# Mutating a nanobody against a Sel1 repeat protein

A glutamine projects from a helix of the target, a Sel1 repeat family protein from Alphaproteobacteria, where the CDR1 and CDR3 loops of a nanobody meet around it. Every structure and every verdict on binding here comes from prediction, not measurement.

Target sequence: MRKPVVIGGMIVAAQMWGISAACAGPWEDGMAAYNRGDYVPAIRLFRPLAETGNARAQHLVGVMYRKGQGVARNSARAFMWLSLAARRGDARARAELQQVSQAMSPQEISQASEMAQACEASNYRACEY

Starting nanobody: EVQLVESGGGVVQPGGSLRLSCAASGFTISDYIMYWYRQAAGIERELIASILRSGTTFYVDSVKGRFTISRDNSENTMYLQMNSLRAEDTGLYYCASTKNSGYLSYSRQPEYWGQGTLVTVSS

The predicted pose of the binder on its target:
């Protein structure tokens, strides 16, 4: 699927020429990196999107913390990002949240829940405890 | 009834220090997530620091290394120690709190707010 071309910080559709050039934005670049297994570049691209409230990015950042992809494995951060995505209606995040919580102690869940509340209270600016 | 009352604001020169206090009544602060927010003129209120029930803290980059959030559970009071103050730190400082009520069913905004205390950093 072709992505819009970004020119001068604006997104422009490039369907006139059938061009597949760099019309990709941060999400598309992040997914390409993720699919290649280039997880450090991938999470670097997804994290700013997650911090704008993008639920799909929040879901993937959560998955990446759960699996240790591009970051050290961290169940509390995984739980936090997955719960934020689930609150915004991401059904995959809700299912994965159940899996992550089964591997966590009550204390870990309580702390991760607090992290999520504080992150949301800051409009996703204060999320990495 | 829940109340949060800030104090300790004032006028200070750049490079100076202030310590803000947030006295809580009607609840035990160690059961709550506690926050400091700042509102500069013409700008939306922004979170600057928080302390979780565990004692884990967070700071936004603009204050990290200069401000310290802490609490004294025996006095039911939270503090913000502000060092190396700059002109851009001028504003109304609010404390706020949220009771942890679960990860999918809480409000997006803190539940309780103080009235604010004014900090002015001027030469």
């Amino acid at each position: 699927m072709r992505k819009p071309v970004v020119i001068g910080g604006m997104i422009v559709a490039a369907q006139m020429w059938g061009i597949s050039a760099a019309c990709a934005g941060p999400w598309e670049d992040g997914m390409a990196a993720y699919n290649r297994g280039d997880y450090v570049p991938a999470i670097r691209l997804f994290r700013p999107l997650a911090e704008t409230g993008n639920a799909r990015a929040q879901h993937l950042v959560g998955v990446m913390y759960r699996k240790g992809q591009g970051v050290a494995r961290n169940s509390a951060r995984a739980f936090m990002w997955l719960s934020l995505a689930a609150r915004r209606g991401d059904a995959r995040a809700r299912a994965e949240l159940q899996q992550v919580s089964q591997a966590m102690s009550p204390q870990e869940i309580s702390q991760a829940s607090e992290m999520a509340q504080a992150c949301e209270a800051s409009n996703y600016r204060a999320c990495e405890y | 009834e829940v109340q949060l009352v800030e104090s300790g604001g004032g006028v200070v020169q750049p490079g100076g220090s202030l310590r803000l206090s947030c006295a809580a009544s009607g609840f035990t602060i160690s059961d709550y997530i506690m926050y400091w927010y700042r509102q500069a003129a013409g700008i939306e209120r922004e979170l600057i620091a928080s302390i979780l029930r565990s004692g884990t803290t967070f700071y936004v980059d603009s204050v990290k290394g200069r401000f310290t959030i802490s609490r004294d559970n025996s006095e039911n009071t939270m503090y913000l120690q502000m060092n190396s103050l700059r002109a851009e730190d001028t504003g109304l400082y609010y404390c706020a709190s949220t009771k942890n009520s679960g990860y999918l069913s809480y409000s997006r905004q803190p539940e309780y707010w103080g009235q604010g205390t004014l900090v002015t950093v001027s030469s």

Residues are numbered sequentially along each chain, not by an antibody scheme. The glutamine is target Q117, flanked on its helix by the acidic E114 and E120. The binder's CDR3 also reaches target R87, while CDR2 lies against a loop ending in target Y129.

Each round mutates the reference, meaning the best design so far. Mutations always belong to the binder.

## CDR3 and the target helices

Round 1 makes T98→S/Y106→W in CDR3. T98 only grazes target Q117. Y106 rests against target R87, Q117 and E120, with hydrogen bonds to R87, A116 and E120.

The result is predicted to be a better binder and becomes the reference. S98 still only grazes Q117, while W106 lies against R87, A116 and Q117 and keeps the bonds to R87 and E120. Binder L104 gains contact with target S83 and L97, though binder N100 and G102 each lose a hydrogen bond. Either the broader ring or the smaller serine could help the loop settle; this round cannot separate them.

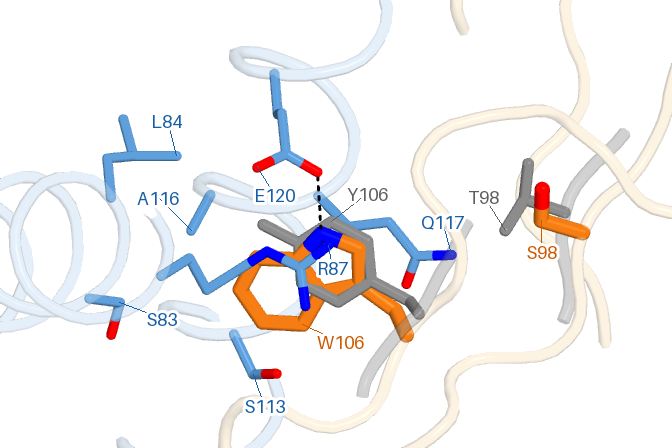
Y106→W/T98→S near target R87, A116, Q117 and E120, with old side chains gray, new ones orange and target residues blue. The close-ups each come from a single predicted structure, whose polar contacts are dashed; the text follows the consensus of the predictions, so the two can differ.

Round 2 tries Y35→V/R53→N. In CDR1, Y35 covers target A118 and A121. In CDR2, R53 forms a salt bridge with target E114 and a hydrogen bond to target S110.

With the reference as baseline, the pair sharply lowers predicted affinity and is dropped. V35 makes no lasting contact, and N53 keeps only a backbone hydrogen bond to E114. Losing the aromatic cover, the charge pair or both could be responsible.

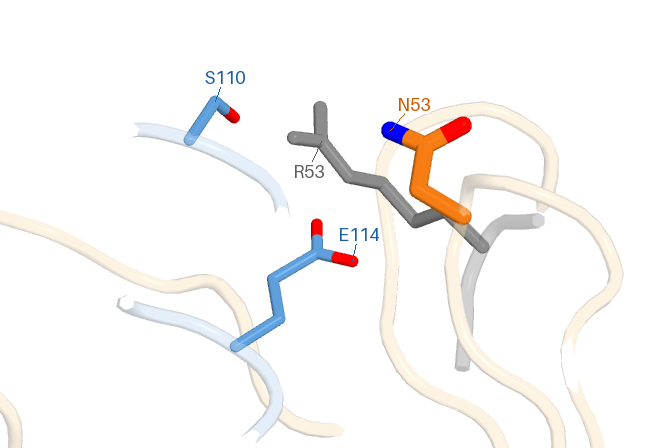
R53→N beside target S110 and E114.

Round 3 makes R108→L in CDR3, where the arginine leans on target E120 but also sits near the positive target R88.

The predicted outcome is a loss of affinity, so R108 stays. Leucine still touches E120 and removes the like-charge pairing, while binder L52 loses contact with target M115. A positive charge near E120 may be worth more than the repulsion from R88 costs.

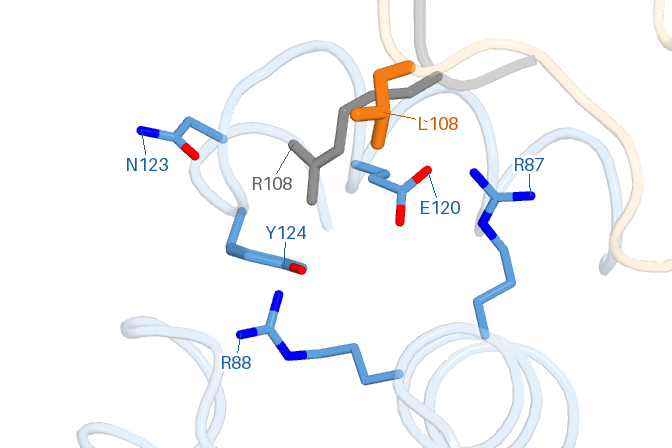
R108→L among target R88, E120 and N123.

Round 4 combines I33→A/S107→V. I33 in CDR1 sits against target E114 and Q117, whereas S107 in CDR3 just brushes target R87 and Q117.

The binder bearing both is predicted to fall far below the reference and is discarded. It cannot be placed reliably on the target, so there are no new contacts to read. Alanine may leave a gap against the helix, or the branched valine may disturb CDR3.

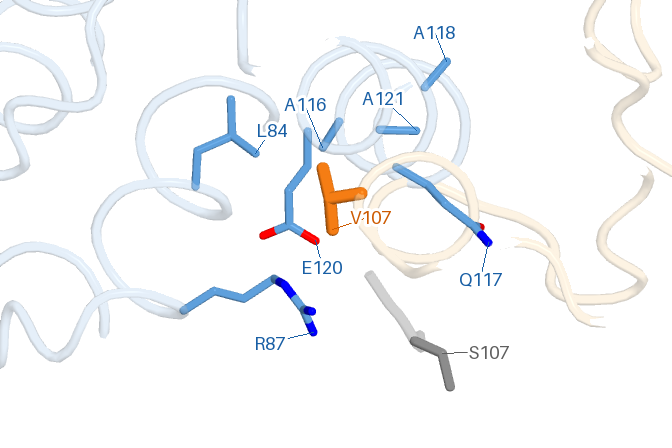
S107→V, laid onto the reference's pose, near target R87, Q117 and E120.

Round 5 tries S105→Y, at a CDR3 position in glancing contact with target R87.

The change is probably neutral for modelled binding, and serine stays. Tyrosine engages R87 no more closely, which suggests that its ring finds no surface to cover.

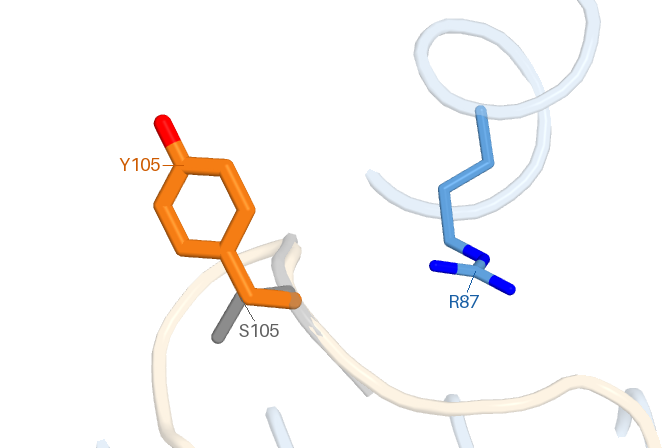
S105→Y next to target R87.

## Around the target's two helical glutamates

Round 6 pairs R53→N/S98→H, changing both the salt-bridge partner of target E114 and the serine at the edge of target Q117.

Against the reference, the pair greatly lowers expected affinity and is set aside. No dependable bound arrangement emerges. Both variants containing N53 fare badly, which casts suspicion on the lost salt bridge, but each carries a second mutation, and histidine could crowd the base of CDR3.

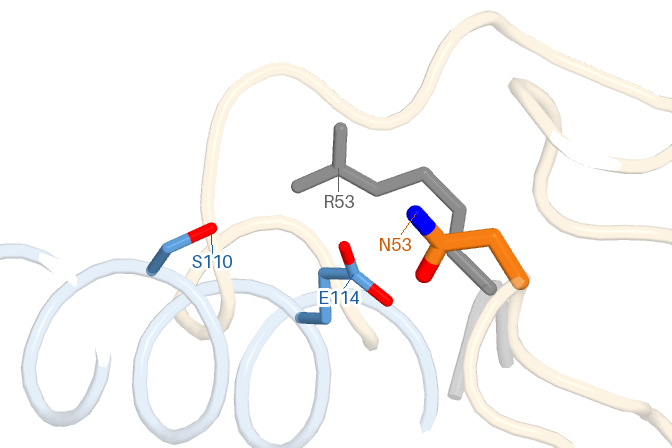
R53→N, laid onto the reference's pose, by target S110 and E114.

Round 7 makes W106→Y/R108→E. W106 lies across target R87, A116 and Q117 and hydrogen-bonds to target E120, which binder R108 also touches.

The prediction is a loss of affinity, and neither mutation is kept. Y106 preserves the tryptophan's contacts, but E108 puts a negative charge beside E120, and contacts with target M115 and S83 disappear elsewhere. Charge is a plausible cause, since the leucine in round 3 also gives up the positive group.

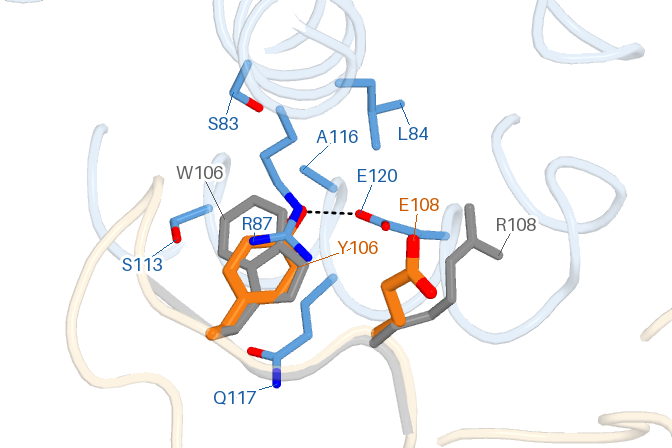
W106→Y/R108→E with target R87, A116, Q117 and E120.

Round 8 applies W106→Y alone, replacing the ring that covers target R87, A116 and Q117.

This binder is predicted to perform like the reference, which keeps W106. Tyrosine covers the same residues and touches target E120, though without the hydrogen bond. Either aromatic seems to serve, pointing to R108→E as the liability in round 7. This variant also differs from the start only by T98→S, so the serine probably supplies much of round 1's gain.

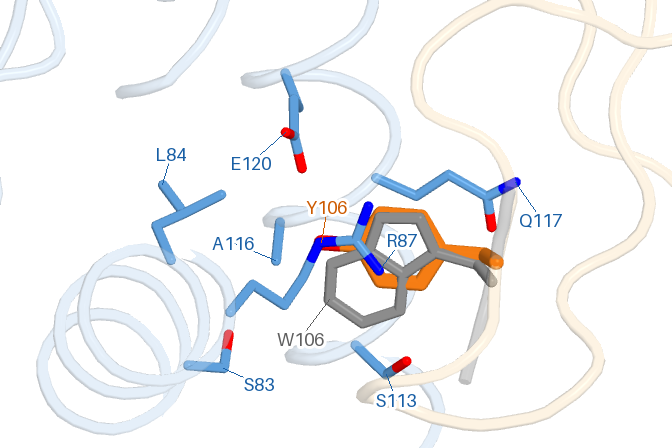
W106→Y against target R87, A116, Q117 and E120.

## Around target Q117

Round 9 tries I33→H, at the CDR1 residue nestled against target E114 and Q117.

The variant is predicted to be a far worse binder and is dropped. Its placement on the target is too uncertain to interpret. Together with round 4, this suggests that the spot needs isoleucine's shape and nonpolar bulk, which neither a polar ring nor a lone methyl supplies.

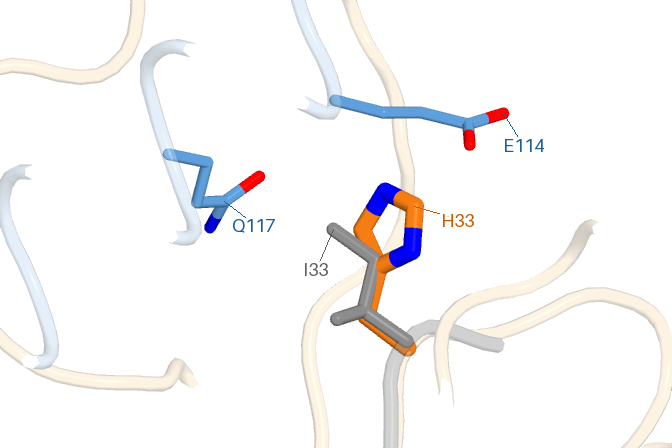
I33→H facing target E114 and Q117.

Round 10 makes S101→T, at a CDR3 serine with no consistent target contact.

The mutation keeps computed affinity at baseline and is not carried forward. Threonine also stays clear of the target. Neighbouring binder N100 picks up contact with target S113, evidently too little to matter here.

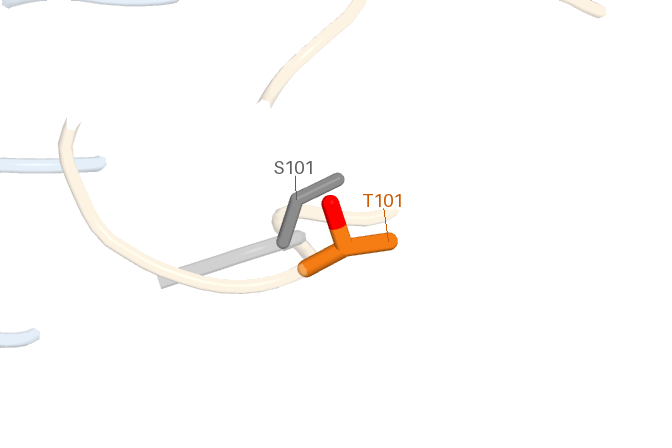
S101→T, with no target residue close enough to draw.

Round 11 tests S98→D, where the serine only skims target Q117.

A loss of affinity is predicted, so S98 remains. Aspartate actually gains a hydrogen bond to Q117, so the contacts do not explain the result. Perhaps stripping water from a charged group costs more than one bond returns.

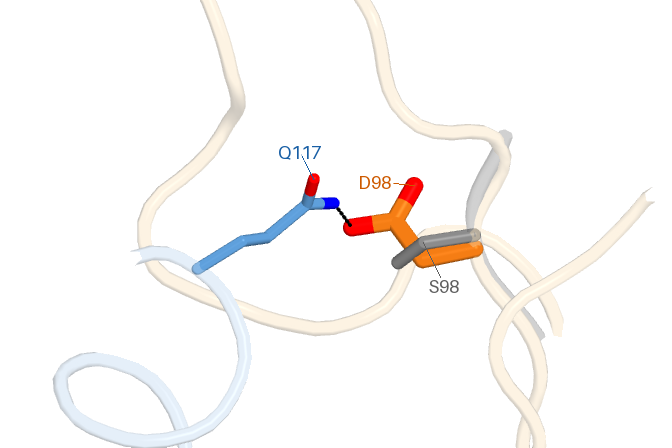
S98→D beside target Q117.

## The edges of the site

Round 12 makes Y103→G, removing a CDR3 ring that rests on target F79 and L97.

The binder bearing glycine is predicted to outperform the reference and replaces it. G103 lightly touches target S113, binder N100 now presses on that same serine, and binder L104 loses contact with target A86. Glycine may let the backbone turn closer to the helix than a bulky residue allows, outweighing the lost packing.

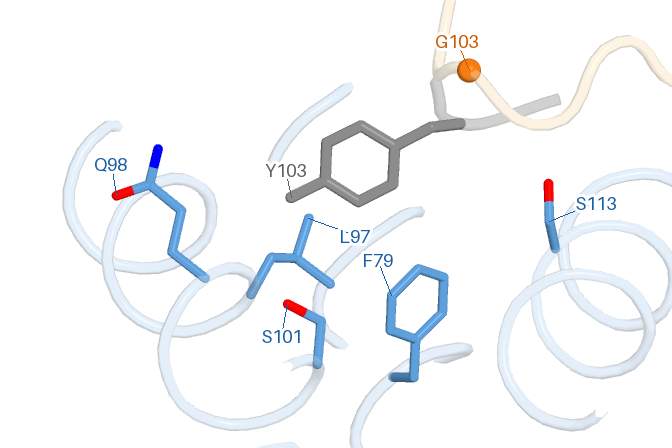
Y103→G near target F79, L97 and S113.

Round 13 tries F58→P in CDR2, where the phenylalanine lies along target loop residues A126, E128 and Y129.

The modelling indicates a better binder, which becomes the reference. Proline keeps A126 and Y129, gives up E128 and adds no partner, so contacts alone do not account for the gain. Its compact ring may fit the loop more easily or stiffen the binder's backbone.

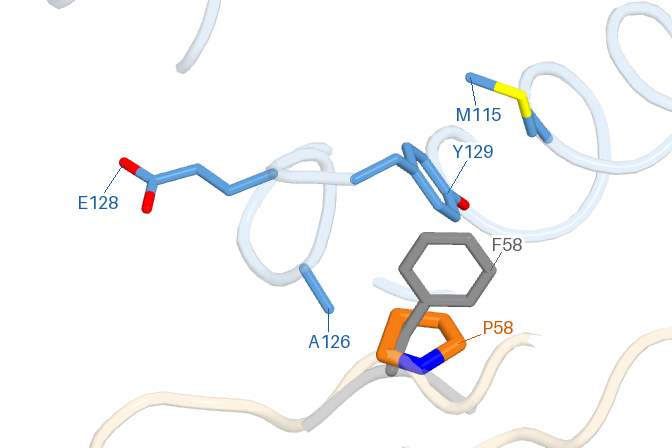
F58→P alongside target A126, E128 and Y129.

Round 14 makes S105→T, at the serine that brushes target R87.

Predicted affinity stays level with the reference, which is unchanged. Threonine makes the same faint contact as serine and tyrosine, so this side chain seems to contribute little.

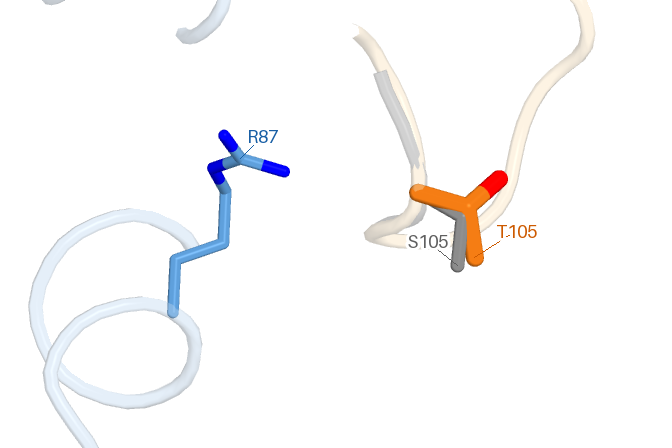
S105→T next to target R87.

## CDR1 and CDR3 along the central helix

Round 15 tests Y35→F, removing the hydroxyl from a ring that sits on target A118.

No change in affinity is predicted, and Y35 stays. Phenylalanine covers A118 too, whereas the valine of round 2 loses contact. The ring therefore appears to matter more than its hydroxyl, as suits a partner offering only a methyl group.

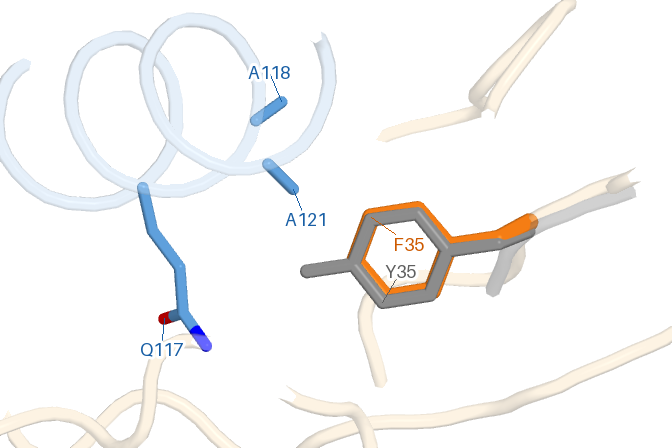
Y35→F over target Q117, A118 and A121.

Round 16 combines S98→F/G103→L. S98 remains at the fringe of target Q117, and in the current reference the backbone of G103 hydrogen-bonds to target S113.

The binder bearing both is expected to underperform the reference and is not kept. F98 packs against Q117, and L103 reaches target F79 and I109. However, the backbone bond to S113 goes, and binder N100 loses hydrogen bonds to Q117 and the S113 backbone. Added bulk seems to displace a polar network, though neither mutation can be blamed alone.

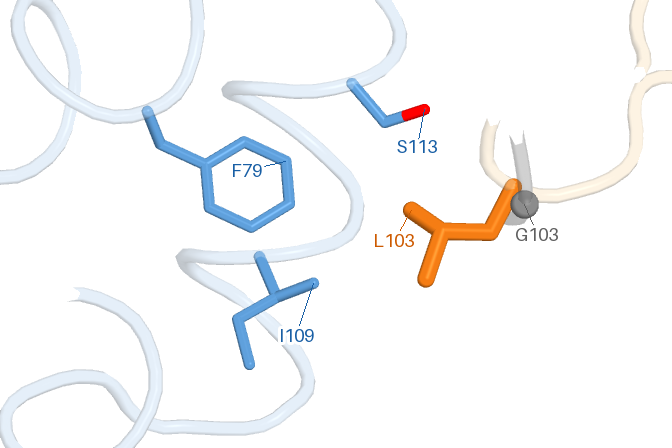
G103→L among target F79, I109 and S113.

## The whole interface

The best design comes from round 13 and carries F58→P/T98→S/Y103→G/Y106→W. It is predicted to bind far better than the start, with a confidently modelled interface.

Final nanobody: EVQLVESGGGVVQPGGSLRLSCAASGFTISDYIMYWYRQAAGIERELIASILRSGTTPYVDSVKGRFTISRDNSENTMYLQMNSLRAEDTGLYYCASSKNSGGLSWSRQPEYWGQGTLVTVSS

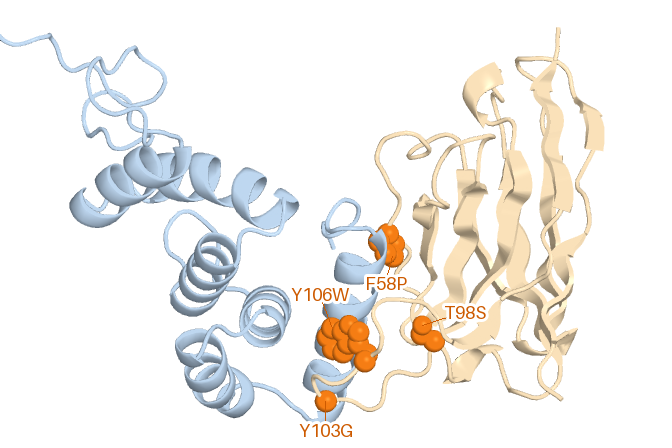
The final complex, with the target pale blue, the binder pale orange and side chains that differ from the start as orange spheres.

Along the helix bearing target Q117, the predictions favor a binder with isoleucine at 33, an aromatic ring at 35, and tryptophan or tyrosine at 106. They favor arginine at 108 near target E120 and probably at 53 against target E114, although R53 is never mutated alone. Binder N100 and L104 make extensive contacts but remain untested.

Elsewhere in the binder, the predictions favor compact residues: serine at 98, glycine at 103 beside target S113, and proline at 58 against the target loop. Positions 101 and 105 tolerate the substitutions tried without benefit. The predictions argue against histidine at 33, an acid at 98 and losing the positive charge at 108, and less certainly against bulk at 98 or 103, even when it brings new contacts.